# Mutational analysis of a minibinder against bS18

The target is small ribosomal subunit protein bS18.

Target sequence: MSEDKKIHFDYKDADSLRPFISENGKILSTRYTRLNAKQQRQLTKAVKRARILGIIPFTDKHKIESNQ

Starting binder sequence: PQEERNAEFREMVYRIARAAGMSLDEFLDRAIEFLEERGYDVLEAAAEMIGPIRREIVQFGLRLLREVRGDQAAEELANQ

In silico complex, binder last:
């Protein structure tokens, strides 16, 4: 069991978010994260902030030519 | 190059939030709510949408600053 570590989603710290997002940058399902509903909402908000600030890089699964 | 754009945007956001007298967290939450109300999907947006999204956030922030501090403060920030 982890001690002293709160589950805390710091959008300024990409490493705090990385365990909860896939390599594509998508949020993992609650099946994997085991977060309750409030925690899931907090994670989602942190991810939105981090993406618009560029703290979490864009994940291109495939190179997209001209958005097609 | 992209990290420079990211750093420039972060600095602009810090300046807007500070000038408006709100925390960075409050400003970001307000901006995200504004975007989602207008139909932007911030979580699922494609990478190329980050530019338009950021532009909307800056415009939202400057408008908010005008309401709180007046046109002069917003204009001074926009000129930087």
């Amino acid at each position: 069991m982890s001690e002293d570590k709160k589950i805390h989603f710091d959008y300024k710290d990409a490493d705090s978010l990385r365990p909860f997002i896939s390599e594509n940058g998508k949020i993992l399902s609650t099946r994997y994260t085991r977060l309750n509903a409030k925690q899931q909402r907090q994670l989602t908000k942190a991810v939105k902030r981090a993406r618009i600030l560029g703290i979490i890089p864009f994940t291109d699964k495939h190179k997209i030519e001209s958005n097609q | 190059p992209q990290e420079e754009r990211n750093a420039e945007f972060r600095e602009m956001v810090y300046r807007i939030a500070r000038a408006a007298g709100m925390s960075l967290d409050e400003f970001l939450d307000r901006a995200i709510e504004f975007l989602e109300e207008r139909g932007y999907d911030v979580l699922e947006a494609a990478a190329e949408m980050i530019g338009p999204i950021r532009r909307e956030i800056v415009q939202f922030g400057l408008r908010l600053l005008r309401e709180v501090r007046g046109d002069q403060a917003a204009e001074e920030l926009a000129n930087q």

All structures and effects below are computed predictions, with nothing measured in a laboratory.

## Helix 2 and its neighbours

The first mutant is I32W+E44Q. In the starting binder, which serves as the baseline, I32 on helix 2 rests against target K48, R49 and I52, and loop residue E44 forms a salt bridge with target K26. The pair is predicted to impair binding. The bridge disappears, W32 misses target R49, and binder L24 and D25 stop packing against target Y11, suggesting that the bulky indole displaces helix 2.

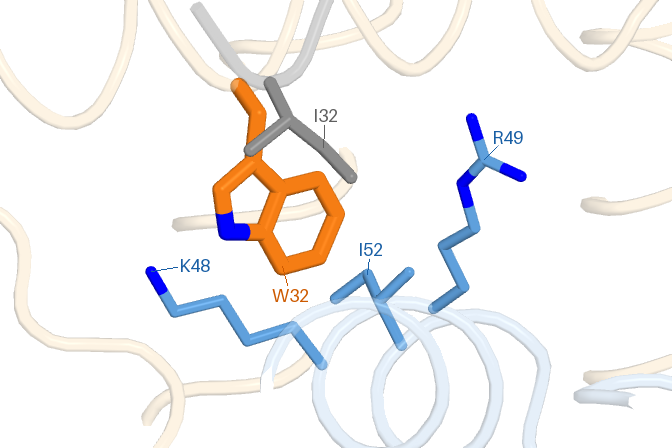
Binder I32W beside target K48, R49 and I52, with the old side chain gray, the new one orange and target residues blue. Each close-up shows one of several predicted models, with close polar atoms joined by dashes; a bond that most other predictions lack is treated as absent in the text.

L24V+D25W+E36V+A45W alters both L24 and D25 beside target Y11, a salt bridge to target K48, and a residue whose backbone bonds to target R51. Predicted affinity falls sharply. No reliable bound arrangement emerges, so contacts cannot identify the cause.

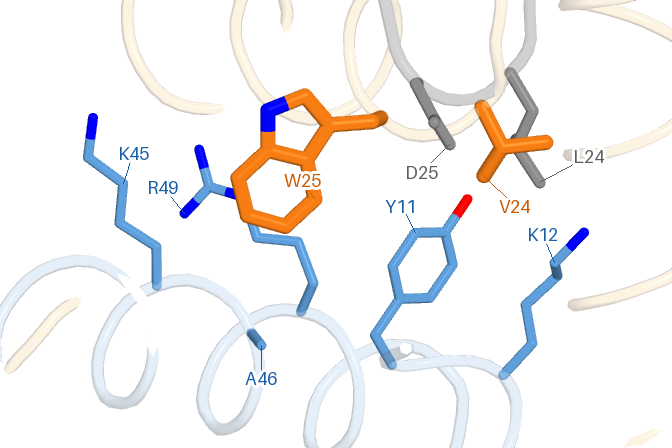
Binder D25W and L24V with target Y11, K12, K45 and R49.

F9K+L24Y+A47L replaces side chains touching target L53, Y11 and F58, respectively. Computed binding goes down. Binder K9 has no lasting partner, Y24 shifts to target L53, and L47 only grazes target F58. Lost hydrophobic packing probably outweighs the loop's new hydrogen bonds to target T59.

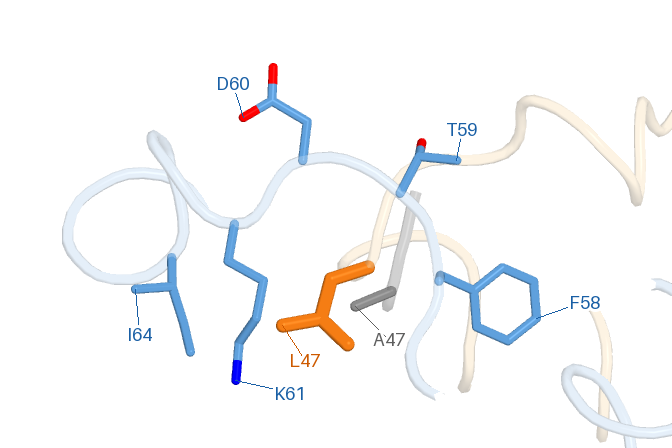
Binder A47L with target F58, T59 and D60.

## Contacts along the three helices

In E48S+I50A, both on helix 3, the original glutamate has no stable contact and the isoleucine meets target F58. Predicted affinity is essentially unchanged, and the baseline stays. A50 still reaches the ring, so a small side chain apparently suffices.

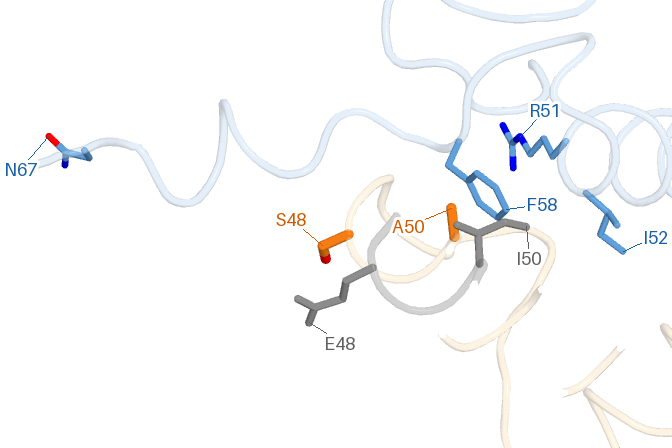
Binder I50A and E48S with target R51, I52 and F58.

L28E+D29Y+L43F+I50M changes L28, nestled among target Y11, R49 and L53, and D29, paired with target R49. L43 lies against target I27, V47 and K48, and I50 against target F58. The result is a large predicted loss, with no dependable placement of the binder. Burying a charge at position 28 is one plausible cause.

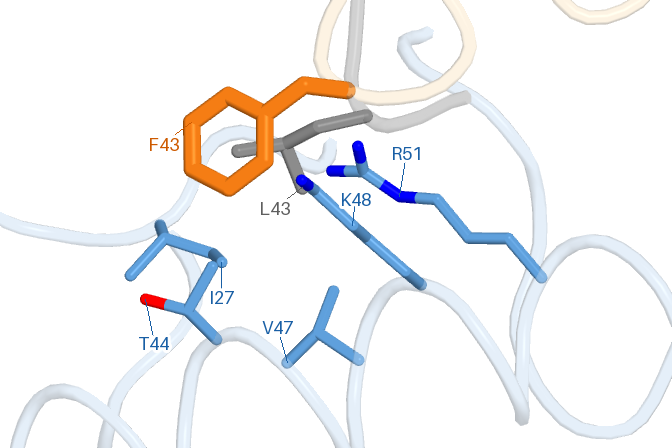
Binder L43F with target I27, V47, K48 and R51.

R10E+L28R+E36S+I57Q alters the same leucine, along with residues that bond to the target L53 backbone, pair with target K48 and touch target I52. It is expected to reduce affinity greatly. The docking is again uncertain; polar replacements at hydrophobic contacts may contribute.

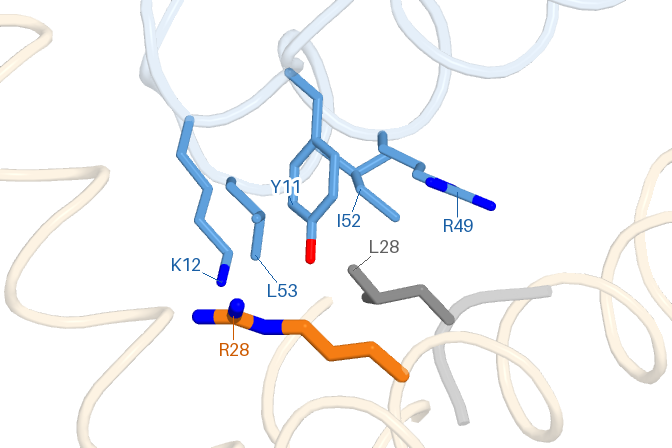
Binder L28R, overlaid on the baseline pose, with target Y11, R49, I52 and L53.

In F9H+A46P+I50A+I57V, the original F9, I50 and I57 touch target L53, F58 and I52, respectively, while A46 lacks a regular partner. Predicted affinity rises, and this mutant becomes the baseline. H9 still touches target L53 and adds a hydrogen bond to the target I52 backbone, while A50 and V57 preserve their packing. Histidine may suit this site by combining a ring with a hydrogen-bond donor, and proline may stiffen the loop, but neither effect is isolated.

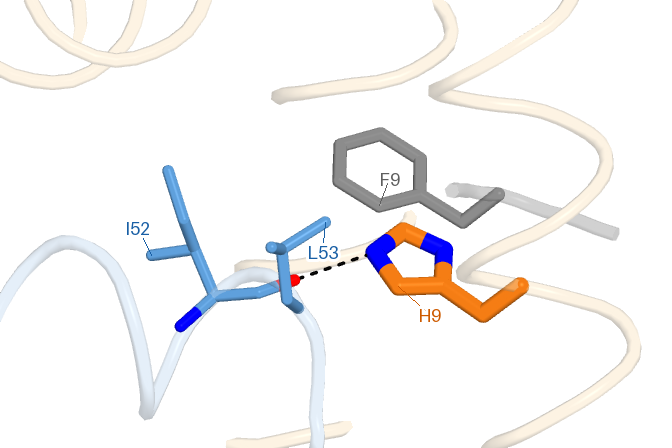
Binder F9H with target I52 and L53.

## The loop and the flanking helices

N6L+A31L+A45I+E48H changes N6, hydrogen-bonded to target G54, and A45, which touches target F58 and bonds through its backbone to target T59. A31 and E48 only brush target I52 and H62. Computed binding holds level, and the mutations are set aside. Binder L31 and L35 now lean on target I52, perhaps offsetting the hydrogen bonds lost at positions 6 and 45.

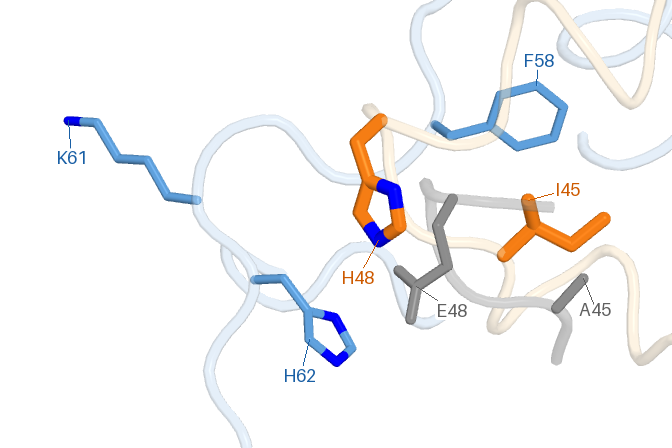
Binder A45I and E48H with target F58, K61 and H62.

Y14W+L43P replaces a tyrosine skimming target L53 and a leucine lying against target I27, T44 and K48. The combination is predicted to impair binding. P43 keeps the backbone bond to target R51 but leaves target I27 and T44, while W14 merely grazes target K12. Proline may constrain this part of the loop unfavorably, although the tryptophan could also be responsible.

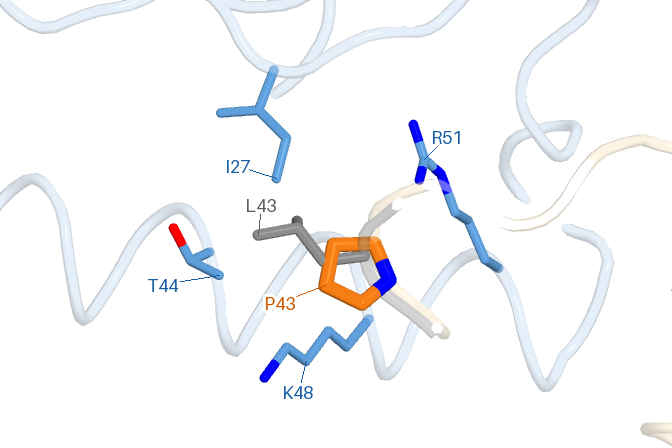
Binder L43P with target I27, T44, K48 and R51.

In D29E+A47L+Q59R, the original D29 forms salt bridges with target K45 and R49, A47 bonds backbone to backbone with target T59, and Q59 has no lasting contact. Predicted affinity hardly moves, so the baseline stands. E29 loses the bridges, while L47 keeps its bond and reaches target D60. New hydrogen bonds from binder R10 and E48 may compensate.

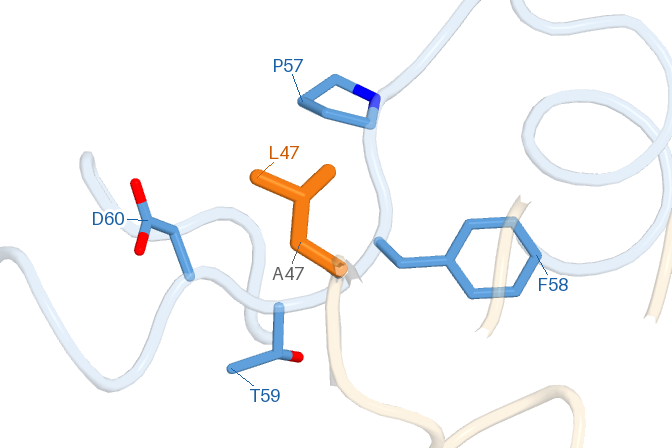
Binder A47L with target P57, F58, T59 and D60.

N6L+A47E revisits the asparagine bonded to target G54 and the alanine bonded to target T59. The outcome is a predicted gain, and both mutations are carried forward. L6 rests against target G54, E47 adds a hydrogen bond to the target F58 backbone, and binder R10 and R54 regain bonds to the backbone of target L53 and I52. Because N6L also appears in a neutral mutant, E47 seems the likelier contributor, though it is not tested alone.

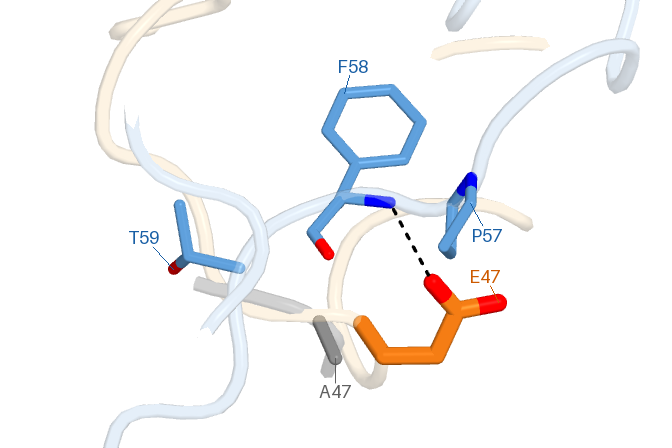
Binder A47E with target P57, F58 and T59.

## Around target Y11 and R51

D25F+L28F replaces an aspartate that hydrogen-bonds to target Y11 and pairs with target R49, and the leucine among target Y11, R49 and L53. Computed binding goes down. Both rings make contact, but the aspartate's polar bonds vanish, and binder L24, D29 and I32 lose packing. The larger side chains may keep helix 2 from seating closely.

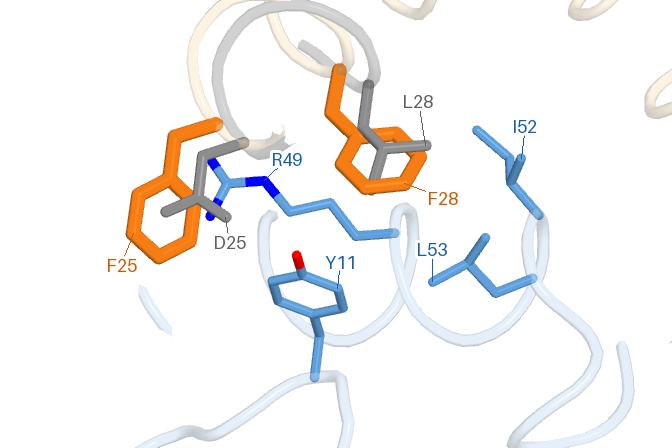
Binder L28F and D25F with target Y11, R49, I52 and L53.

In L6T+V13L+L24Y+L43W, the first three original residues touch target G54, L53 and Y11, and L43 meets target I27 and T44. Predicted affinity falls steeply. Y24 and W43 gain neighbours, yet L13 loosens, R10 loses its bond to target L53, and R54 stops packing against target I52. Added bulk may disturb the fit, though the contacts do not fully explain so large a loss.

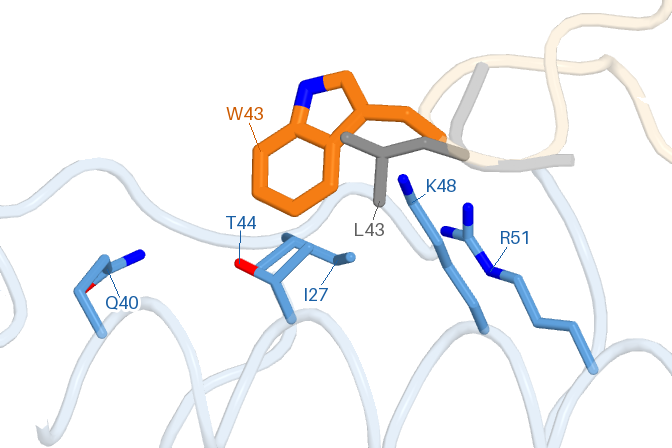
Binder L43W with target I27, T44, K48 and R51.

V42E+P46R+E47V+R54M changes V42 and P46, which touch target K48 and K61, and E47 and R54, which bond to the target backbone at F58 and at R51 and I52, respectively. The set is expected to reduce affinity. That packing and those side-chain hydrogen bonds are lost. Valine and methionine cannot reproduce such bonds, which probably contributes.

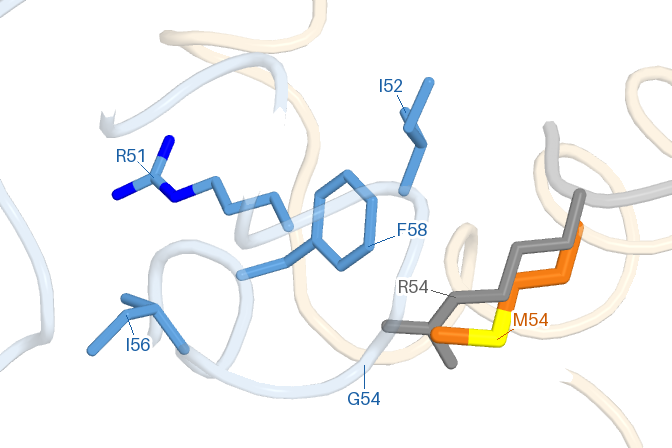
Binder R54M with target R51, I52, G54 and F58.

In P1S+L43A+E48S, the original P1 has no stable partner, L43 touches target I27 and T44, and E48 hydrogen-bonds to target H62. The mutant is predicted to improve binding and becomes the baseline. A43 retains only the backbone bond to target R51, neither serine engages the target, and binder E47 replaces P46 against target K61. The contacts do not explain the gain, although a smaller residue at 43 might let the loop settle.

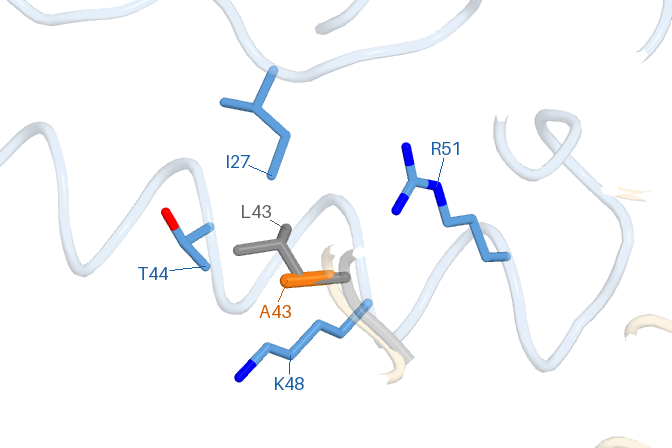
Binder L43A with target I27, T44, K48 and R51.

D25V+A31S+E33A replaces the aspartate bonded to target Y11 and R49, plus two residues without persistent contacts. Computed binding stays about the same, and the baseline is kept. V25 still touches target Y11, and binder L28 now reaches target I52, suggesting that the polar bonds at position 25 are dispensable.

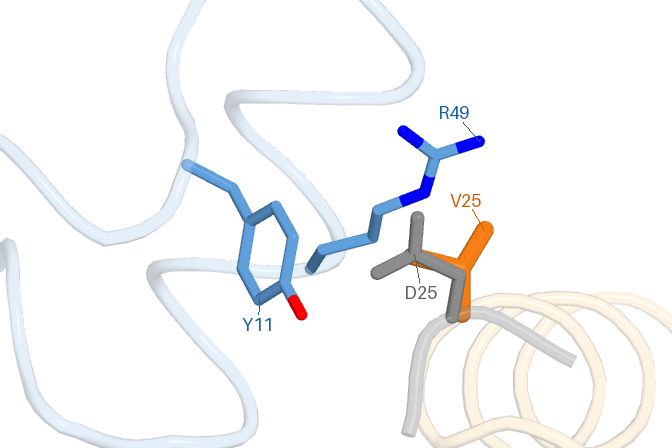
Binder D25V with target Y11 and R49.

V42Q+I53Y exchanges branched hydrophobic residues lying against target K48 and F58. A predicted loss follows, and neither mutation is kept. Both contacts persist and Q42 also reaches target F58, while binder E47 leaves target K61. These modest shifts offer no clear explanation.

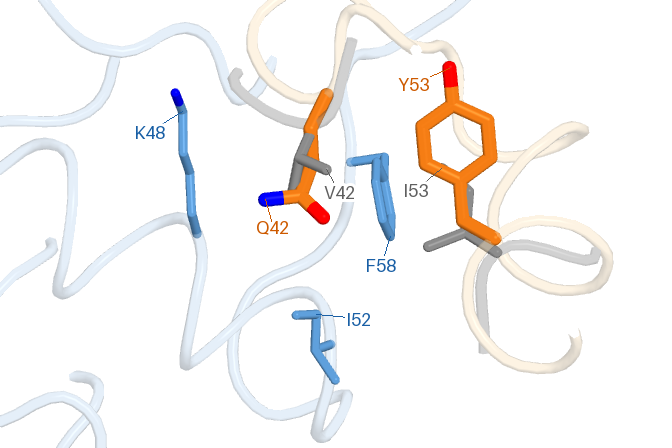
Binder V42Q and I53Y with target K48, I52 and F58.

## The interface as a whole

The best design carries P1S+N6L+F9H+L43A+A46P+A47E+E48S+I50A+I57V. Its interface is modelled with confidence, and its predicted binding is far better than that of the starting binder.

Final binder sequence: SQEERLAEHREMVYRIARAAGMSLDEFLDRAIEFLEERGYDVAEAPESMAGPIRREVVQFGLRLLREVRGDQAAEELANQ

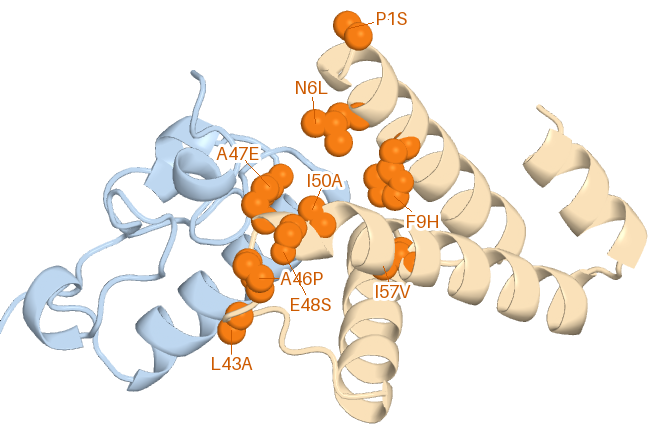
The final complex, with the target pale blue, the binder pale orange and side chains that differ from the start as orange spheres.

The predictions favor compact hydrophobic side chains against the target's nonpolar patches: binder L24 and L28 at target Y11, V13 and L28 at target L53, I32 and V57 at target I52, and A45, A50 and I53 at target F58. Acidic binder residues D25, D29 and E36 complement target K45, K48 and R49, although the salt bridges at 25 or 29 can be lost in neutral mutants.

They also favor side chains that hydrogen-bond to the target backbone, as binder H9, R10, E47 and R54 do. The loop holds target R51 and T59 through its own backbone, with valine at 42 and as little as alanine at 43.

The changes to avoid, judged only from combined mutations, are charges at binder position 28, aromatic bulk at 24, 28, 32 or 43, longer polar residues at 42, and removal of the arginines at 10 and 54. Each appears only in mutants with lower predicted affinity.